Q: The binder covers a face of the Gamma-glutamylcyclotransferase AIG2-like domain-containing protein from Jiulongibacter sediminis, built from helices, loops and the edge of a strand. What does that surface offer a 63-residue minibinder, given these two sequences?
Target sequence: MEYLFVYGTLMQKCTRNEWSAFLLKNARYLGEAKIRGDLYKVDYYPGLIKSENWVYGELFEIQDSSYIFHYLDQYEDYRPNDPENSLYTREKSEVWLTDNSVKSFSSWVYYYKKPFRQFEKYPKGRFIEE
Starting binder sequence: MKVEVFRDESGRRLRLRVNGREYDATPDPDDGFLPRDSPADQAALAAGLSRKAILYLVMEAKQ

Predicted starting complex, target first:
């Protein structure tokens, strides 16, 4: 069983994005979640960088990971054979559900790979404010 | 500089326009993405768009 944490345009609350709809059709939404990091205002989409702060998003349970990542890696411009030129890279990190953070999940996450320091942070670690 | 993606008159193809030039931007029917390294892809990247930004314009034009 595999997990995916999303924090930007792939979130189920991003209802006009066909790739968030694709994820929702092919995975089970587990709830709102958080990861250690900082979130940067790259463009209309955010970039996640490793850090000691908190970034909030959504956790999904995935059964057919090879099928899902065939499409999502293309959407995120992750090139497994050329990670240095990728927009994002995908790796596992520790993630917690916000409603019940006793147990962590080893979850796949897309990390922004391009220069980021010219961008402003999301000060609350959230792409979409509620 | 403006990069635009829009449907052609037939409604079956998408076009990308940048710097007065137009390119076929119709997604590959098998995977739904603009073919990597196509003339449209190369022109949009040269205009400063990330591949995510290009995909977003294509998604919007399909609607």
């Amino acid at each position: 069983m595999e997990y995916l944490f999303v924090y930007g345009t792939l979130m189920q609350k991003c209802t006009r994005n066909e790739w968030s709809a694709f994820l929702l059709k092919n995975a089970r939404y587990l709830g709102e979640a958080k990861i250690r990091g900082d979130l940067y205002k790259v463009d209309y989409y955010p970039g996640l960088i490793k850090s000691e702060n908190w970034v909030y998003g959504e956790l999904f349970e995935i059964q057919d990971s090879s099928y899902i990542f065939h499409y999502l890696d293309q959407y995120e411009d992750y090139r497994p054979n050329d990670p240095e030129n990728s927009l994002y890279t995908r790796e596992k990190s520790e993630v917690w559900l916000t409603d019940n953070s006793v147990k962590s999940f080893s979850s796949w996450v897309y990390y922004y790979k391009k220069p980021f320091r010219q961008f402003e942070k999301y000060p609350k670690g959230r792409f979409i404010e509620e | 500089m403006k990069v635009e993606v829009f449907r052609d008159e037939s409604g079956r193809r998408l076009r990308l326009r940048v710097n007065g030039r137009e390119y076929d931007a119709t997604p590959d029917p098998d995977d739904g993405f603009l073919p990597r390294d196509s003339p449209a892809d190369q022109a949009a990247l040269a205009a400063g768009l990330s591949r995510k930004a290009i995909l977003y314009l294509v998604m919007e034009a399909k609607q």

A: It offers aromatic rings ringed by charge. On the target, W19, Y71, Y75, Y44, Y45 and Y88 supply the rings, E18, E76, D77 and D43 the negative charge, and R16 and R79 the positive charge. The binder meets them with a loop carrying F33 and R36, then with S50 and its second helix. F33 packs against W19, Y71, Q74 and Y75; R36 pairs with D77; K52 pairs with E76; K62 pairs with E18. All structures and all verdicts on binding here come from computation, not from experiment.

Q: Step 1 is P29→E, in the binder's loop just before F33. P29 has no lasting contact with the target. What does a charged residue do there?

A: Predicted affinity is lower, so the starting design remains the current lead. The model gives no reliable placement for E29, and the old contacts don't explain the drop. Proline stiffens a loop and glutamate doesn't, which may matter this close to F33.

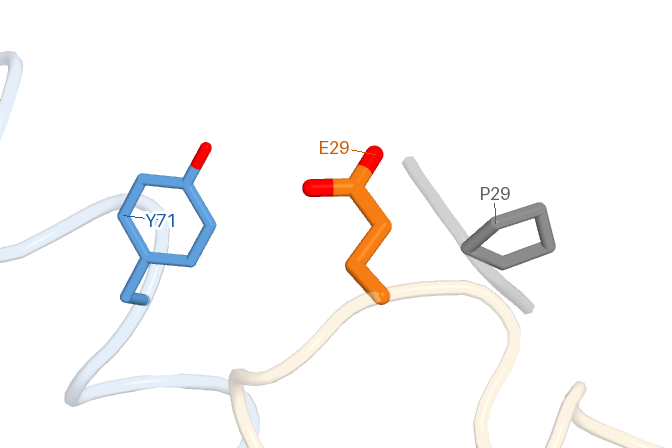
P29→E near target residue Y71, with the old side chain in gray, the new one in orange and the target in blue. These views use one predicted model apiece and draw its polar contacts as dashes; some don't hold up in repeat predictions, and the text doesn't count them.

Q: Step 2 is K52→N, on the second helix. K52 pairs with E76, packs on Y45, Y75, L87 and Y88, and its backbone hydrogen-bonds to Y44. Can a shorter, neutral side chain take over?

A: The mutation is disfavored by the calculation and is not kept. Asparagine has neither lysine's positive charge nor its length, so it probably can't replace both the salt bridge to E76 and the packing around it. How N52 itself would sit is not predicted with confidence.

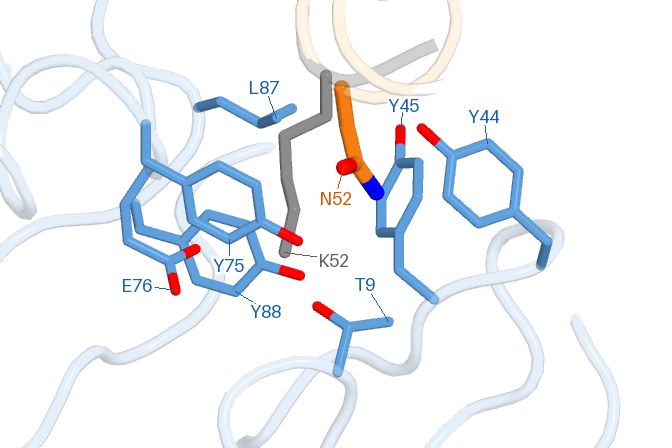
K52→N laid onto the earlier design's pose, with target residues Y44, Y45, Y75, E76, L87 and Y88.

Q: Step 3 is M59→F, further along the same helix, where M59 packs on N17 and E18 of the target. Is an aromatic ring better?

A: Computed binding goes down, and M59 stays. The ring is bulkier and stiffer than methionine's flexible chain, which may make it harder to fit beside N17 and E18. The model is unsure of the resulting interface, so that remains a tentative reading.

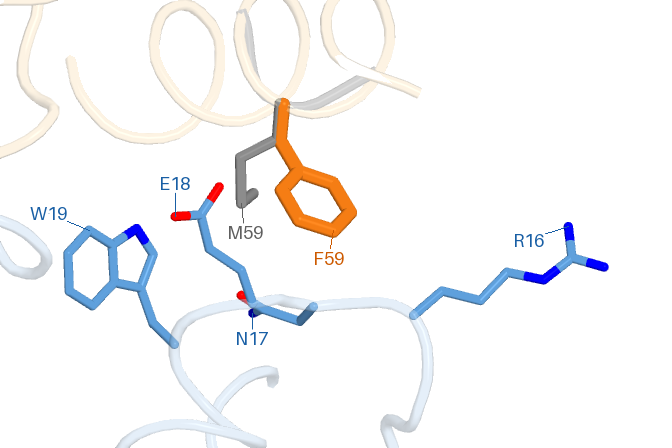
M59→F laid onto the earlier design's pose, beside target residues R16, N17, E18 and W19.

Q: Step 4 is D31→V, back in the loop, two residues before F33. D31 only grazes W19, Y71 and Q74. With aromatic rings so near, does a greasy side chain help?

A: No, predicted affinity is lower and the lead is unchanged. Valine loses the aspartate's charge and polarity, but D31's light contacts give no clear reason why that should count. No dependable position for V31 emerges.

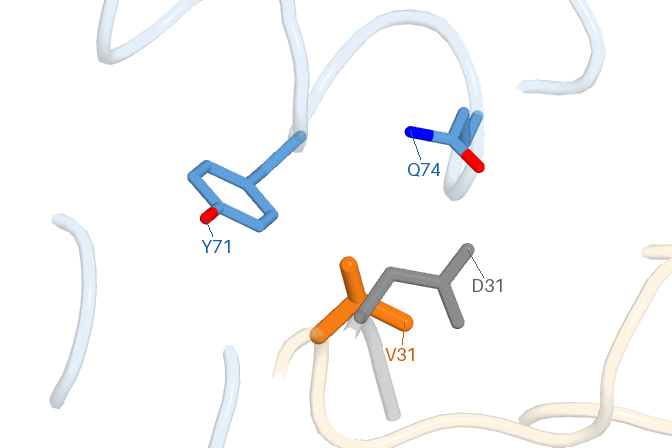
D31→V in the loop near target residues Y71 and Q74.

Q: Step 5 is Y56→K, on the second helix. Y56 packs against the target's Y44. What if a flexible positive charge replaces the ring?

A: The calculation disfavors it, and Y56 remains. Lysine gives up the aromatic surface that rests on Y44, the likeliest reason for the loss. Where K56 would go instead is left unresolved.

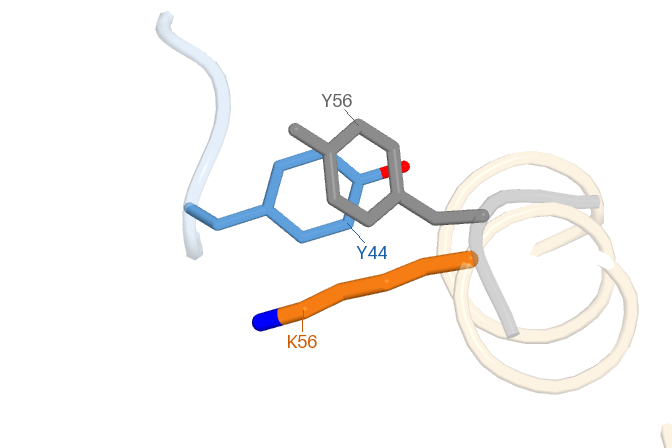
Y56→K opposite target residue Y44.

Q: Step 6 returns to the loop with D31→E, which keeps the negative charge and lengthens the side chain. Is charge the feature that matters?

A: Computed binding goes down again, so D31 stays. Keeping the charge isn't enough; the extra length may suit this spot poorly. The contacts don't settle it, since D31 touches the target so lightly and E31 has no trustworthy pose.

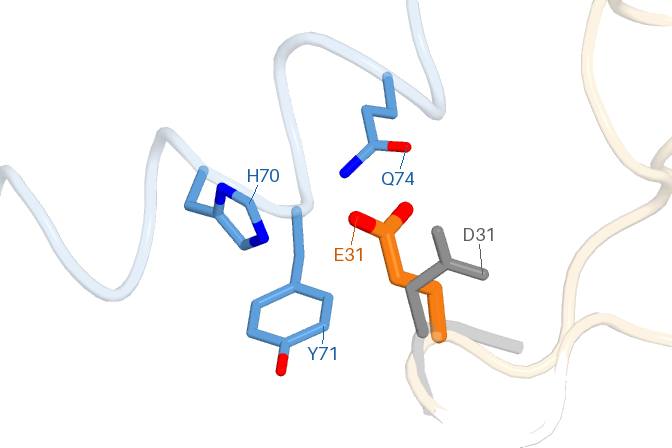
D31→E laid onto the earlier design's pose, near target residues H70, Y71 and Q74.

Q: Step 7 is F33→Y, which adds one hydroxyl to the ring packed on W19, Y71, Q74 and Y75. Is that tolerated?

A: Predicted affinity is lower, and F33 is retained. Tyrosine is still aromatic, so the likely problem is the added polar group, which may be unwelcome in this mostly aromatic patch. The model can't say with assurance how Y33 would rest there.

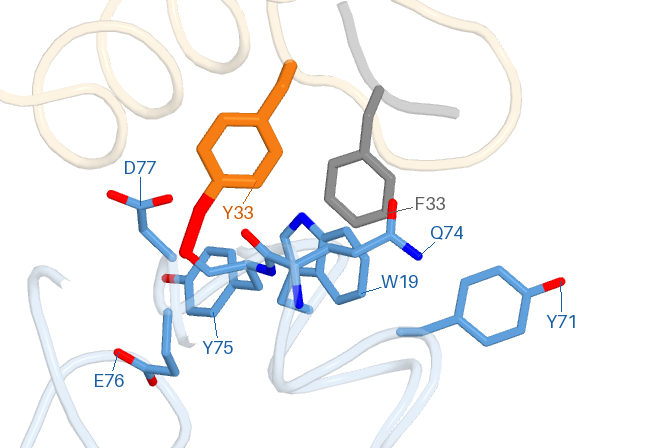
F33→Y among target residues W19, Y71, Q74, Y75, E76 and D77.

Q: Step 8 is R51→W, at the start of the second helix. R51 packs on D77 but also sits near R79, another positive charge. What does a large neutral ring do?

A: It is favored by the calculation, and W51 joins the current lead. Its side chain hydrogen-bonds to the backbone of Q74 while still packing on D77. Replacing arginine also removes a like charge from beside R79, which probably helps along with the new bond.

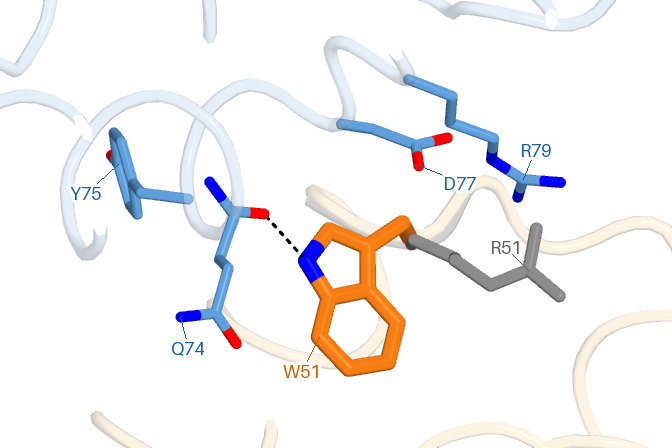
R51→W beside target residues Q74, Y75, D77 and R79.

Q: Step 9 is R36→S, made in the lead that now carries W51. R36 forms a salt bridge with D77, though it too lies near R79. Is the arginine dispensable?

A: Far from it: predicted affinity falls sharply, and R36 stays. Serine is small and uncharged, so it can't pair with D77. That loss seems to outweigh any relief from R79, though the model of the variant is itself uncertain.

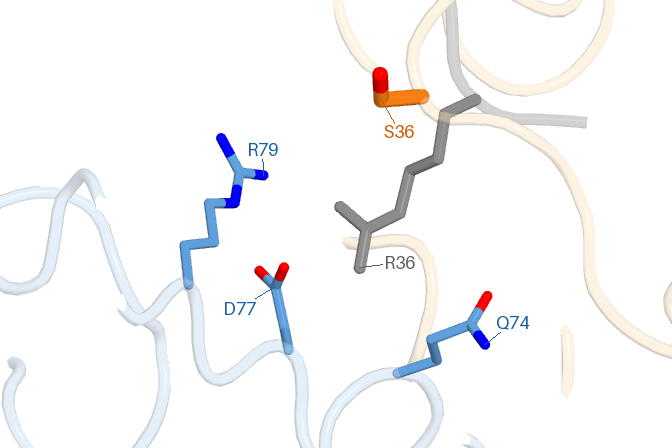
R36→S laid onto the earlier design's pose, near target residues Q74, D77 and R79.

Q: Step 10 is R36→K at the same position. Does keeping the positive charge rescue it?

A: It doesn't; computed binding again goes down by a large margin, and the lead stands. Charge alone therefore doesn't seem to be enough here. Arginine's broader charged group may suit D77 better than lysine's single amine, but K36 has no firm predicted position to confirm this.

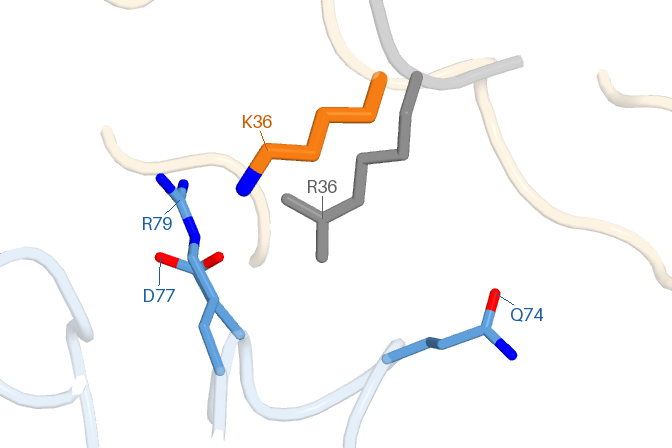
R36→K near target residues Q74, D77 and R79.

Q: Step 11 is K52→W. Tyrosines and L87 surround K52, and a tryptophan has just been accepted next door. Does a second one work?

A: The calculation strongly disfavors it, so K52 is kept. Tryptophan offers plenty of packing surface but no charge to pair with E76. Like asparagine before it, it lacks lysine's combination of charge and reach, and the model finds no convincing arrangement for it.

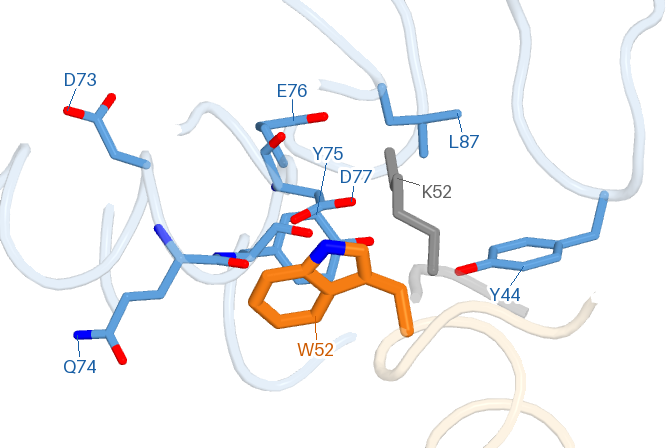
K52→W laid onto the earlier design's pose, with target residues Y44, D73, Q74, Y75, E76, D77 and L87.

Q: Step 12 is D41→E, on the binder's first helix, away from any steady contact with the target. Can so mild a mutation matter?

A: Predicted affinity is higher, and E41 joins W51 in the lead. E41 still makes no steady contact. Elsewhere, the side chain of the binder's Q63 gains a hydrogen bond to the backbone of the target's R16, but nothing shows how E41 would cause that, so the gain goes unexplained.

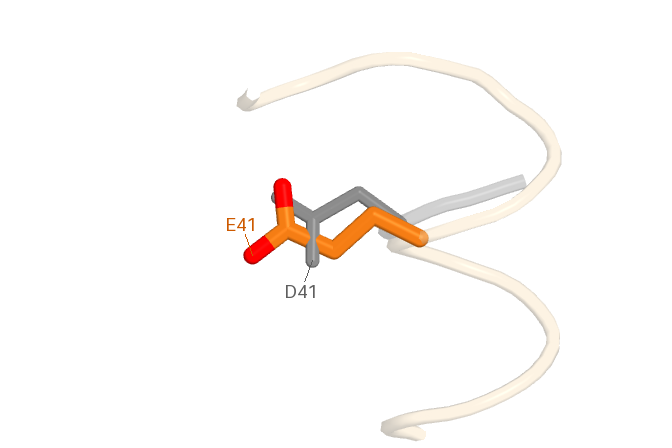
D41→E on the binder's first helix, with no target residue close enough to be drawn.

Q: Step 13 is G32→P, right beside F33. G32 merely brushes W19. Is a rigid ring useful here?

A: Computed binding goes down, even though P32 packs on both W19 and Y71. G32 stays. More contact doesn't bring a better result here, perhaps because proline takes away the flexibility glycine gives this loop.

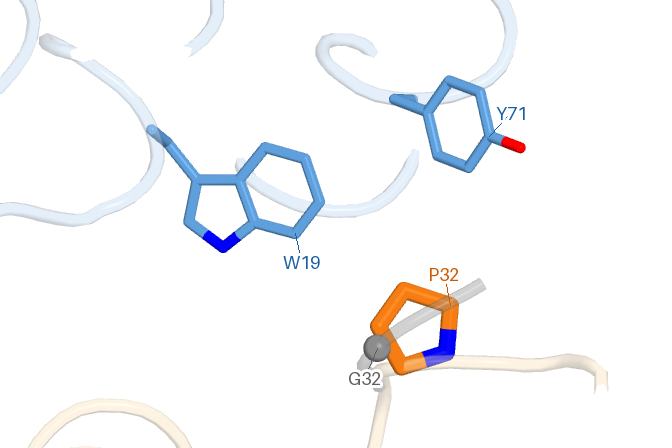
G32→P near target residues W19 and Y71.

Q: Step 14 is K62→L, near the end of the second helix, where K62 pairs with the target's E18. Could a hydrophobic side chain do as well?

A: Predicted affinity is much lower, and the lysine is kept. Leucine can't form a salt bridge with E18, which is the plainest explanation. The model offers no sure placement for L62.

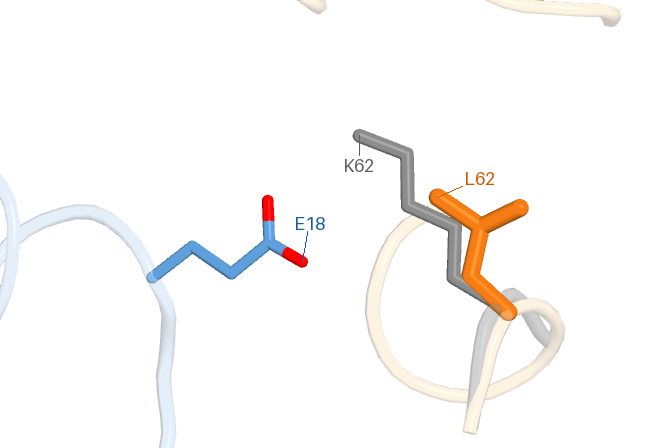
K62→L opposite target residue E18.

Q: Step 15 tries D31→E again, this time in the lead with W51 and E41. Does the new background change the verdict?

A: Not in its favor: the mutation is strongly disfavored, a larger drop than in the original background. D31 stays. The longer acid seems a poor fit in both settings, but with no settled pose for E31, the contacts can't show why.

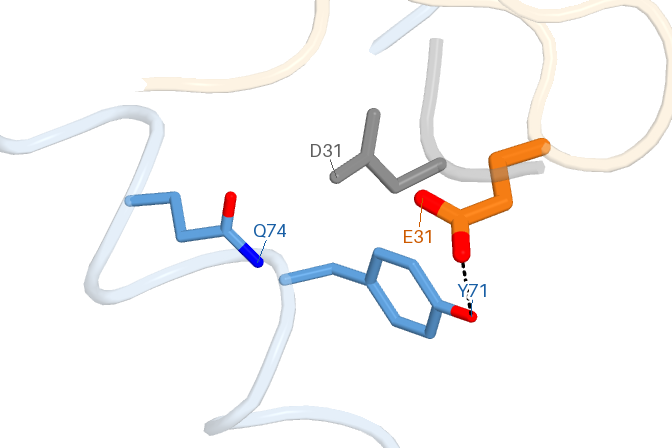
D31→E in the newer background, near target residues Y71 and Q74.

Q: Step 16 is D31→L, a larger hydrophobic residue than the valine tried earlier. Does it reach the rings?

A: Hardly, and predicted affinity is lower. L31 only skims H70, Y71 and Q74, and Q63's hydrogen bond to R16 disappears. Leucine gives up a charge without gaining real packing, a reasonable account of the loss. D31 remains.

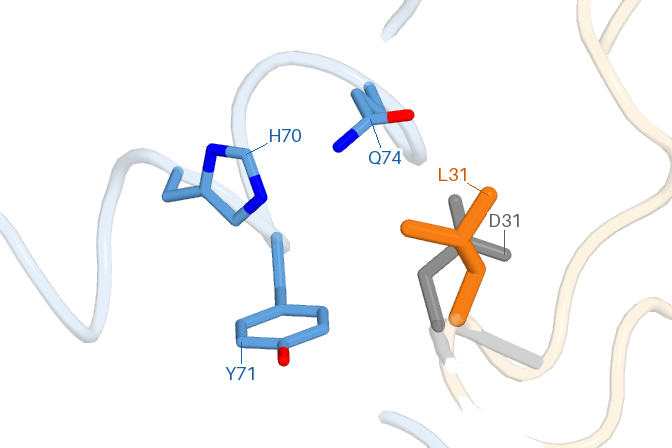
D31→L near target residues H70, Y71 and Q74.

Q: Step 17 repeats M59→F in the current lead. Does phenylalanine fare differently beside N17 and E18 now?

A: Computed binding is essentially unchanged, so the lead keeps M59. F59 packs on N17 and E18 and adds W19, but F33 loses its own contact with W19 and Q63 loses its bond to R16. The gains and losses may simply offset each other.

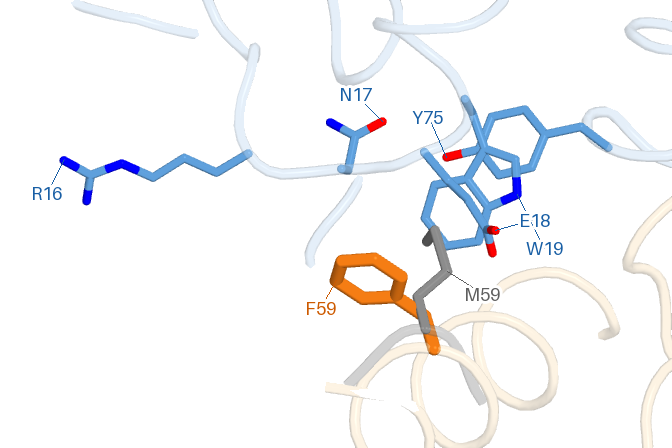
M59→F near target residues R16, N17, E18, W19 and Y75.

Q: Step 18 is A53→Q, on the second helix, where A53 just grazes D43 and Y45 in the lead. What does a longer polar side chain do?

A: It is favored by the calculation, and Q53 is carried forward. It hydrogen-bonds to D43 and packs on it, contacts that alanine is too small and nonpolar to make. K52 also gains packing on Y44, and L55 and M59 on W19. Q63's bond to R16 is lost, so that bond doesn't appear essential.

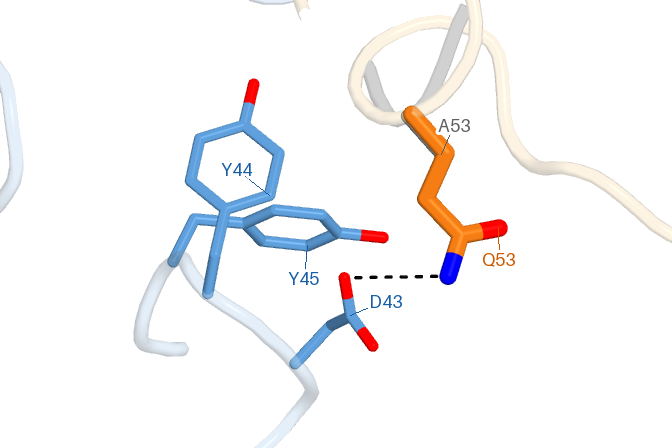
A53→Q beside target residues D43, Y44 and Y45.

Q: Where does that leave the design?

A: The best design carries R51→W, D41→E and A53→Q, and its predicted affinity is much higher than that of the start. The model is confident of its interface.
Best binder sequence: MKVEVFRDESGRRLRLRVNGREYDATPDPDDGFLPRDSPAEQAALAAGLSWKQILYLVMEAKQ

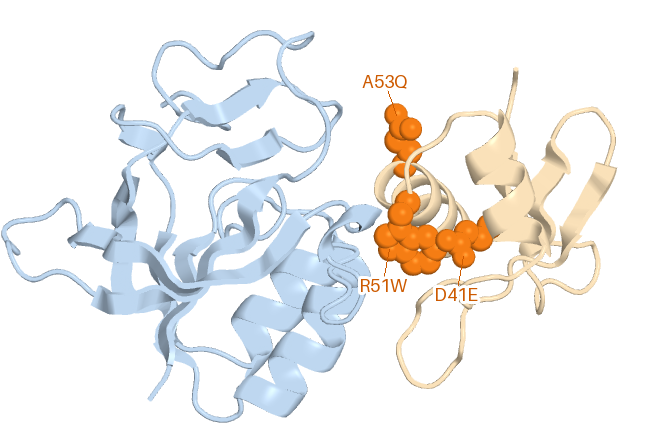
The whole complex, with the target in pale blue, the binder in pale orange and the side chains that differ from the start as orange spheres.

Q: What, then, does this target want from a binder?

A: The predictions favor matching its charges exactly and its rings with care. Position 36 wants arginine for D77; both serine and lysine cost a great deal. Position 52 wants lysine, which joins a salt bridge to E76 with packing among the tyrosines and L87; neither asparagine nor tryptophan replaces it. Position 62 wants a positive charge for E18, judging by the one substitution tried.

Among the rings, position 33 favors plain phenylalanine over tyrosine, and position 56 favors tyrosine over lysine against Y44. Position 51 favors tryptophan over arginine, near Q74 and D77. Position 53 favors glutamine, which reaches D43. At position 59, methionine is the safer choice, since phenylalanine is worse in one background and neutral in another.

The loop before F33 is best left alone. Glutamate, valine and leucine all do worse than aspartate at 31, and P29 and G32 are each preferred to the one alternative tried, mostly for reasons the contacts don't reveal. The benefit of glutamate at 41 is equally unexplained. What to avoid is trading a paired charge for a neutral side chain, or assuming that extra contact means stronger predicted binding: proline at 32 gains contacts and still loses.